The residue to look at first on this target is a phenylalanine: a broad, greasy ring on an exposed strand, with polar and charged neighbors all around it. The target is dTDP-4-dehydrorhamnose 3,5-epimerase from Chromatiaceae, an enzyme of bacterial rhamnose synthesis, and the binder is an 81-residue helical minibinder. Every contact and outcome below is a structure prediction model's opinion of the interface, not something measured at the bench.

Target sequence: MTIGAKDAPSVSCDFNRIVKDPIQGVQIKEVKHIVTRNSLTTEVIRSDWGLDTGNIEQALLVRLRVGTISGWHCHRHQTDHIFCLLGAMRLVLFDGRDDSPTRNRLMELFLSDSRPTLVVIPTGVWHGVQNLWHQETMFMNFFNRVYEHDDPDEWRLPLENDTIPYRFPTR
Starting binder: DISEEEEFFFYDMMIFIKDFVEDDPEAMEYLREIVAAFEERDFDRVRELLEELMEYVRENLPERMVRYIEEKIEEAIEILQ

A model of the two together, with the target as the first chain:
Amino acid sequence: MTIGAKDAPSVSCDFNRIVKDPIQGVQIKEVKHIVTRNSLTTEVIRSDWGLDTGNIEQALLVRLRVGTISGWHCHRHQTDHIFCLLGAMRLVLFDGRDDSPTRNRLMELFLSDSRPTLVVIPTGVWHGVQNLWHQETMFMNFFNRVYEHDDPDEWRLPLENDTIPYRFPTR
Amino acid sequence: DISEEEEFFFYDMMIFIKDFVEDDPEAMEYLREIVAAFEERDFDRVRELLEELMEYVRENLPERMVRYIEEKIEEAIEILQ
């Protein structure tokens, strides 16, 4: 059975997202695009959203080429805040934390620019992303600490590995 | 056939439109009918309703909204191809 199972609607009749098997500490904040006189404006991250992750210290803009899968990534001190700006992507999370009540859970999230959503990924949670759009997908990742080039807080596993029971679909 | 991913993104597109029109009862009725038809896999009906919604939007909403809603309706129709 995959995360985001198809045997029940993923959206309620009032268009609310239904999250099954949530990983402890993962936060999902949906926002709206606001039409102004000359623009479409979207708040991506605010310090008063109660994200519980400290100050944002760095932001990255990531461009995923068509067909790209990037993963698996994990951090021991850095909290990620991922927001799909343009396009469509799959975000998969795996709770590899030994002391977690949700250890070994997987979450599969579909993110698009049509439903702007910030996803907060706590330390110790593995994540991978896949571009699902026919063009380049762009997302931002906000960190609660500066990336240390000489000693990066970046842990990796191959896409196919014995720890994470998930394989990204390919064409 | 529509993939699982395309199904999620179709709903995302309806949510995008809903956020613009949630205070317009007629537009909201179109959206409810579209979702109902989509859940029945009546994609011909979905396309018809999306075209009717596009016409309604062009006639009844401010131009600054119309452009964004039209683009999203066109994307939704393409998913159904």

That phenylalanine is the target's F110. In the starting model, the binder's first helix lies across it: E5, F8 and F9 all touch F110, and E5 also pairs with the target's R90. Further along the helix, F16 covers the target's H33, L40 and S114, and F20 reaches V35 and L40. The fourth helix adds edge contacts, including K72 with the target's D113. Each trial below changes two binder residues of the incumbent, the best design so far.

Trial 1 is E5A plus F20M, both on helix 1. Predicted affinity for the target after the two swaps: improved. A5 still touches F110 but gives up the salt bridge with R90 and the contact with L132. M20 keeps V35 and loses L40. On paper that is fewer contacts, so they don't explain the gain, and the pair can't be split. Both swaps join the incumbent.

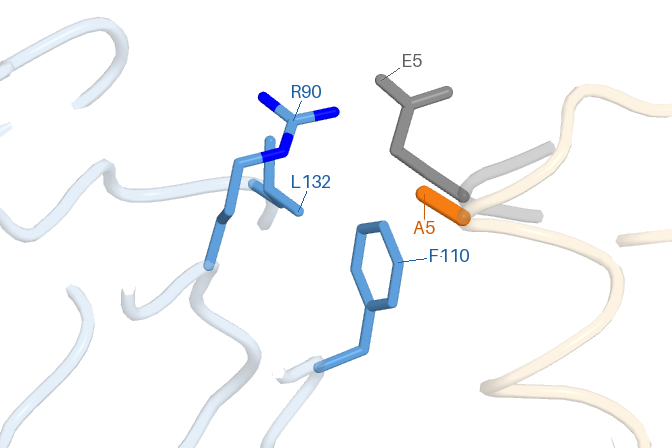
Close-up of E5A, old side chain gray, new one orange, with the target's R90, F110 and L132 in blue. The close-ups each come from a single predicted structure, whose polar contacts are dashed; the text counts only contacts that most of the models share.

Trial 2 puts the glutamate back with A5E and adds I15L, a swap midway along helix 1. If the two are introduced, the predicted verdict for binding will be no change. E5 recovers R90 and L132, while L15 touches the same F15 and R115 on the target that I15 did. Leucine and isoleucine are close in size and greasiness, which may be why the contacts at 15 hold. The incumbent stays as it was, with A5 and I15.

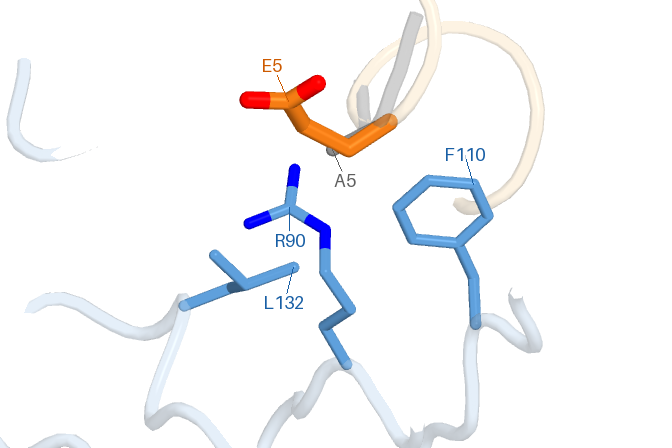
Close-up of A5E with the target's R90, F110 and L132.

Trial 3 pairs M13N on helix 1 with E78R near the end of helix 4. The pair was evaluated for its effect on predicted binding, and the call is favorable. M13 only grazed the target's S114; N13 hydrogen-bonds to it. E78 had no steady partner, whereas R78 packs on and hydrogen-bonds to the target's H134. Nearby, the binder's E75 picks up a hydrogen bond to W133, and D19 takes over from E22 as the salt-bridge partner of K32. A plausible reading is that polar side chains suit this polar rim, though neither swap is isolated. Both are carried forward.

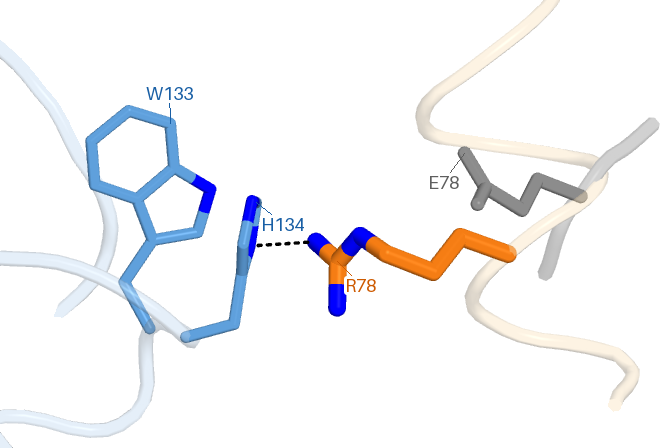
Close-up of E78R with the target's W133 and H134.

Trial 4 is F9I with K18F, both on helix 1. Introduced into the incumbent, they produce a predicted loss in binding to the target. F9 had been touching A88, F110, S112 and L132; I9 keeps only A88. K18 had little contact to lose, and F18 finds none. The whole pose also shifts, and D12 drops its salt bridge with the target's R115. Isoleucine is smaller than phenylalanine and has no ring, so it probably fills this patch poorly. The incumbent keeps F9 and K18.

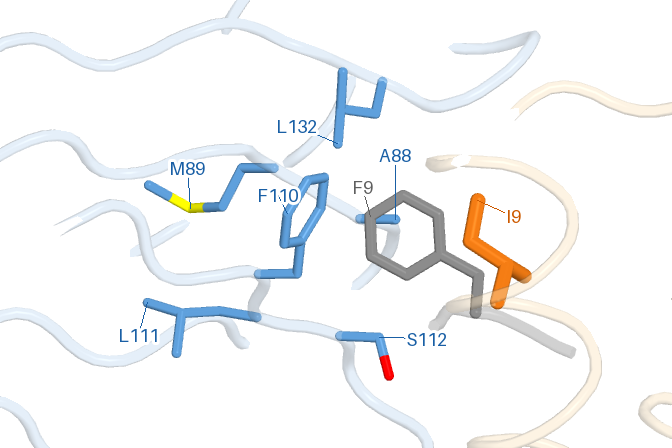
Close-up of F9I with the target's A88, M89, F110, L111, S112 and L132.

Trial 5: logged F16N, on helix 1, and E39L, on helix 2. Predicted affinity for the target: worsened, and by a wide margin. F16 spans H33, L40 and S114, but N16 holds on to S114 alone. E39 made only a marginal contact with the target's S10, which L39 loses. The likelier culprit is F16N, since a short polar side chain can't replace a large aromatic one, but the trial doesn't separate them. Neither swap is kept.

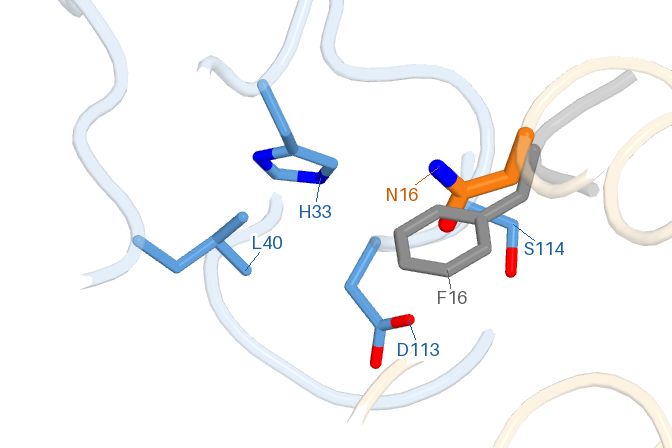
Close-up of F16N with the target's H33, L40, D113 and S114.

Trial 6 brings I15L back, this time with F8M, also on helix 1. For the binder in complex with the target, this variant is predicted to be affinity-enhancing. M8 still sits on F110, L15 still touches F15 and R115, and the binder's M14 gains contact with F15. Those are small differences, and they don't really account for the gain. I15L came out level alongside A5E, so it can't be given the credit here. Both swaps enter the incumbent.

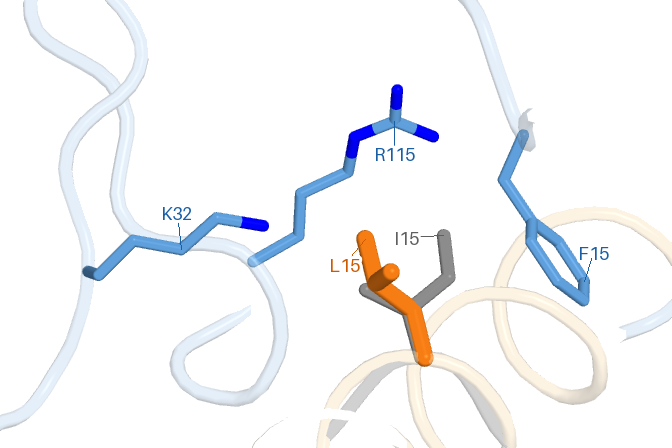
Close-up of I15L with the target's F15, K32 and R115.

Trial 7 is A5I on helix 1 and R78E on helix 4. Predicted affinity for the target after the pair: sharply reduced. I5 keeps F110 and even adds L132. E78, though, loses H134 altogether, E75 loses its hydrogen bond to W133, and E4 no longer touches F110. Reversing the charge at 78 plausibly hurts that corner, but the bulkier residue at 5 may share the blame. The incumbent keeps A5 and R78.

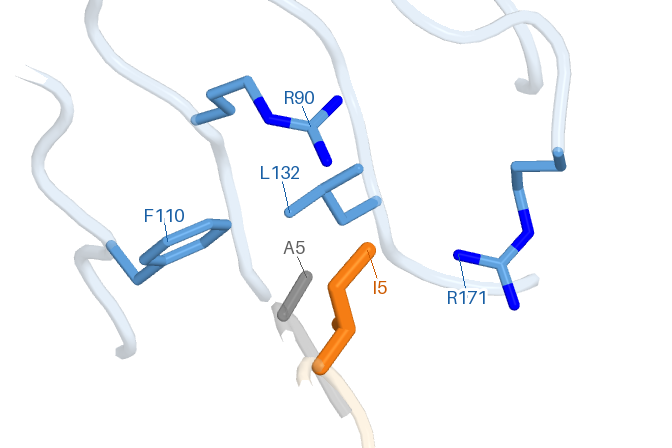
Close-up of A5I with the target's R90, F110, L132 and R171.

Trial 8 is M8V and D19N, both on helix 1. If they are introduced, the predicted verdict for binding will be no change. V8 still packs against F110. N19 stays against K32 but, being uncharged, can't keep the salt bridge, and E75 loses its packing on W133. Perhaps the K32 salt bridge matters little, or perhaps the two swaps offset each other. The incumbent is unchanged.

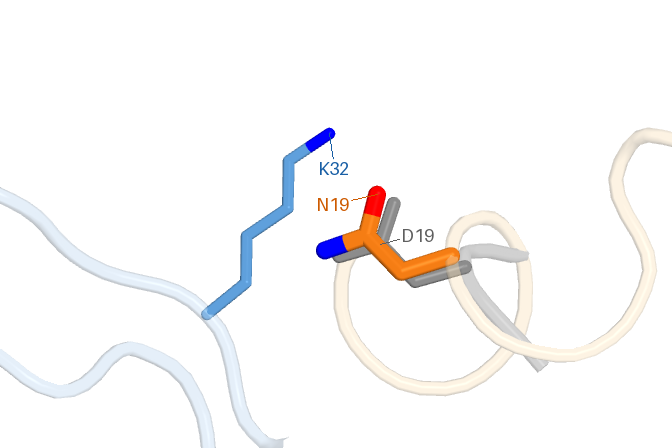
Close-up of D19N with the target's K32.

Trial 9 returns to position 9 with F9L, plus L31E on helix 2. The pair was evaluated for its effect on predicted binding, and the call is unfavorable. L9 keeps A88 and L132 but loses F110 and S112. Position 31 has no steady target contact before or after. As with isoleucine, the missing aromatic ring is the natural suspect. F9 and L31 stay.

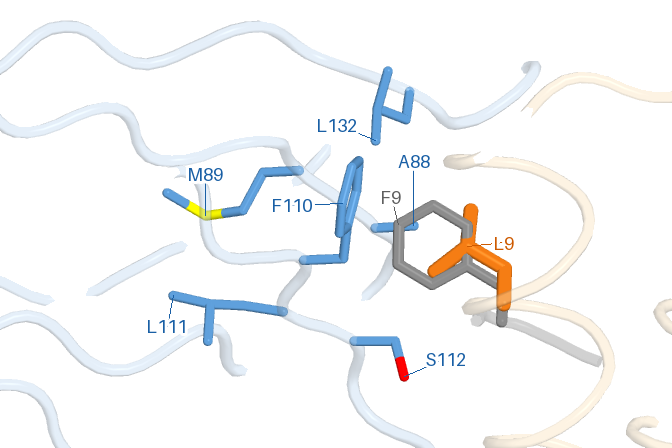
Close-up of F9L with the target's A88, M89, F110, L111, S112 and L132.

Trial 10 is A5E again, now with L31A. Introduced into the incumbent, the pair produces a predicted loss in binding to the target. E5 regains the R90 salt bridge and the L132 contact, A31 touches nothing, and E75 loses its packing on W133. The contacts at position 5 point the other way, so they don't explain the drop. The incumbent keeps A5 and L31.

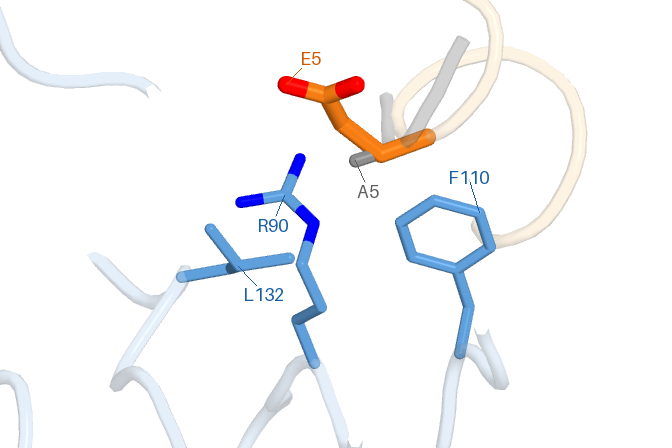
Close-up of A5E, now in the later incumbent, with the target's R90, F110 and L132.

Trial 11: logged N13Y and F16Y, both on helix 1. Predicted affinity for the target: maintained. Y13 swaps the hydrogen bond to S114 for packing against it. Y16 keeps H33 and S114 but loses L40, while E75 gains contact with H134. Tyrosine retains the aromatic ring at 16, which could be why this pair holds level where F16N and its partner did not. Neither swap is adopted.

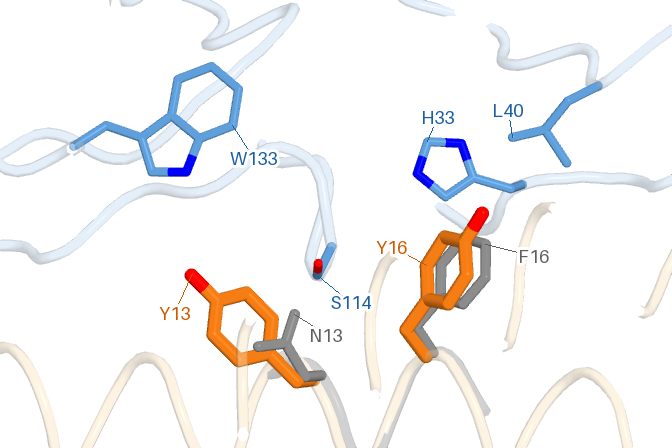
Close-up of F16Y and N13Y with the target's H33, L40, S114 and W133.

Trial 12 is E4V at the start of helix 1 and R64G on helix 4. For the binder in complex with the target, this variant is predicted to be affinity-neutral. V4 removes a negative charge sitting near the target's E108 and still packs on F110. G64, with no side chain, loses V35. Relief at one site may be paying for the loss at the other. The incumbent stands.

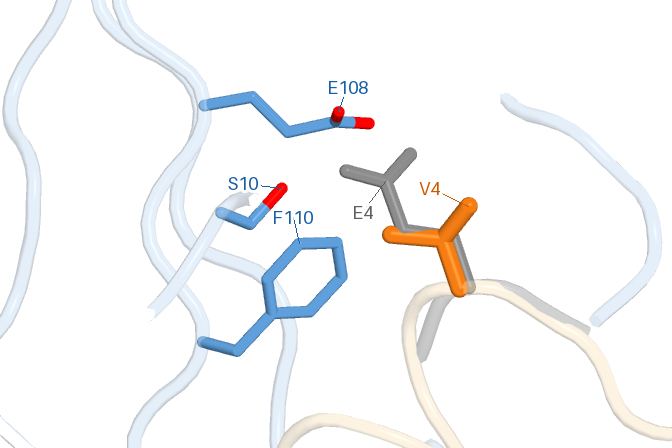
Close-up of E4V with the target's S10, E108 and F110.

Trial 13 is E4L with Y68L, the latter on helix 4. Predicted affinity for the target after the pair: unchanged. L4 also drops the like charge near E108 and keeps F110. L68 holds L40 and adds V35, and Y11 gains V11. Leucine is greasy enough to stand in for tyrosine against these two residues, it seems. The incumbent still has E4 and Y68.

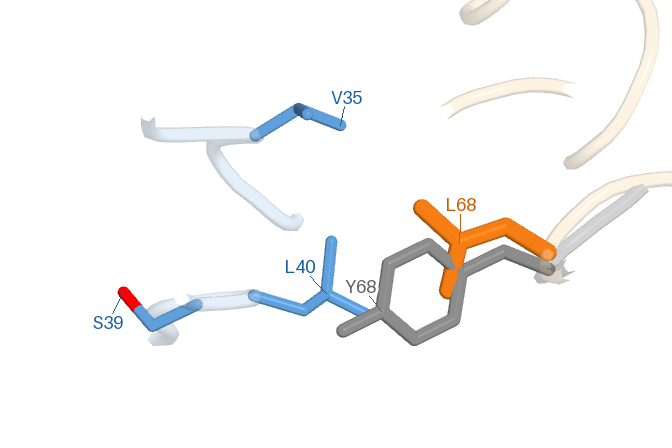
Close-up of Y68L with the target's V35, S39 and L40.

Trial 14 is F9Y and Y11F, both on helix 1. If they are introduced, the predicted verdict for binding will be no change. Y9 keeps A88 and S112, gives up F110 and L132, and gains packing and a hydrogen bond with W133. F11 keeps F15 and adds V11. Tyrosine's ring and hydroxyl probably make up for what Y9 loses. Neither swap is taken.

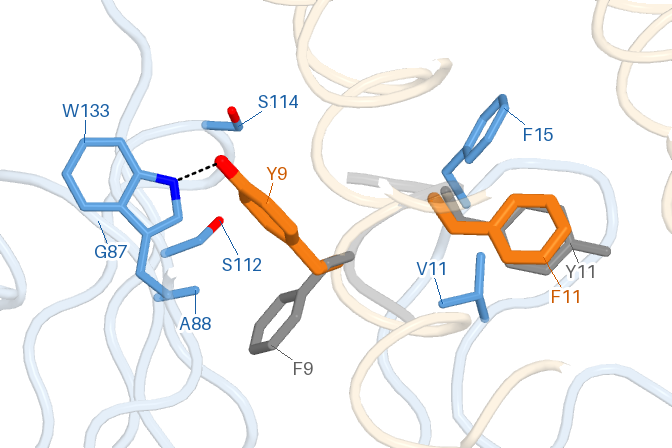
Close-up of F9Y and Y11F with the target's V11, F15, G87, A88, S112, S114 and W133.

Trial 15 repeats F9Y, with L31R on helix 2. The pair was evaluated for its effect on predicted binding, and the call is neutral. Y9 makes the same trade as before, F110 and L132 for W133. R31 reaches nothing, D12 loses its salt bridge with R115, and M14 loses F15. An aromatic ring at 9 again seems to be enough to hold level. The incumbent remains in place.

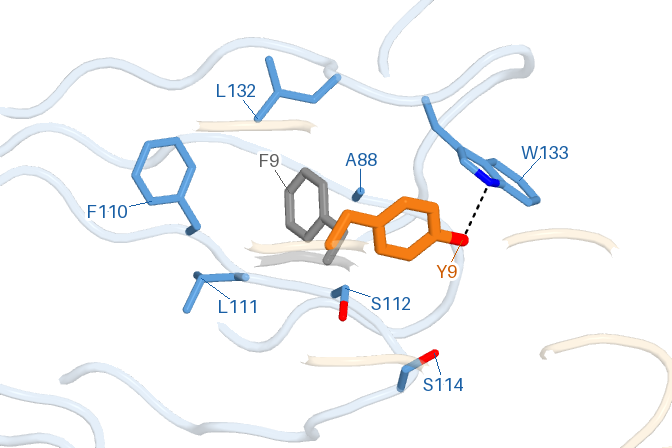
Close-up of F9Y with the target's A88, F110, L111, S112, S114, L132 and W133.

So the overall best is the design from trial 6, carrying E5A, F8M, M13N, I15L, F20M and E78R. It is predicted to be far better than the start.

Final binder: DISEAEEMFFYDNMLFIKDMVEDDPEAMEYLREIVAAFEERDFDRVRELLEELMEYVRENLPERMVRYIEEKIEEAIRILQ

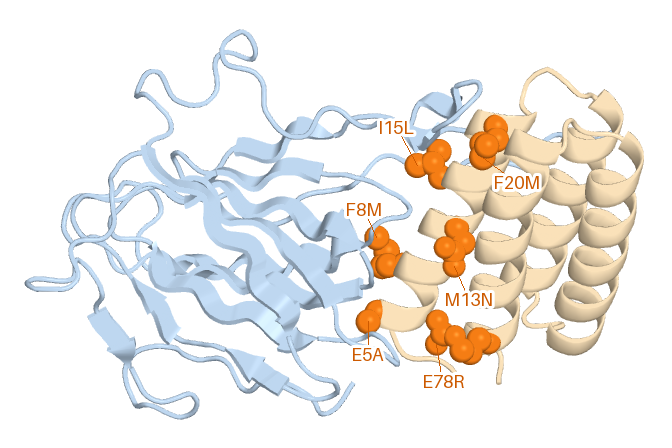
The whole final complex, target pale blue and binder pale orange, with the side chains that differ from the start as orange spheres.

What does this target want from a binder? The predictions favor a first helix that presents aromatic rings at two positions. At 9, phenylalanine or tyrosine holds up over A88 and S112, while both pairs carrying a smaller aliphatic there lose ground. At 16, phenylalanine or tyrosine works against H33 and S114, and the pair with asparagine falls badly. Position 8 needs only something greasy against F110: methionine and valine both serve. Position 5 looks best small. Alanine arrived with a gain, and glutamate came out level once and worse once despite its salt bridge with R90, but every one of those tests had a partner swap. At the rim, arginine at 78 suits H134, and glutamate there is best avoided, with the same caveat. Positions 4, 13 and 68 look tolerant. The broader lesson is to avoid trading a well-packed ring for a smaller side chain, and not to assume that an added salt bridge or extra contact will raise predicted affinity.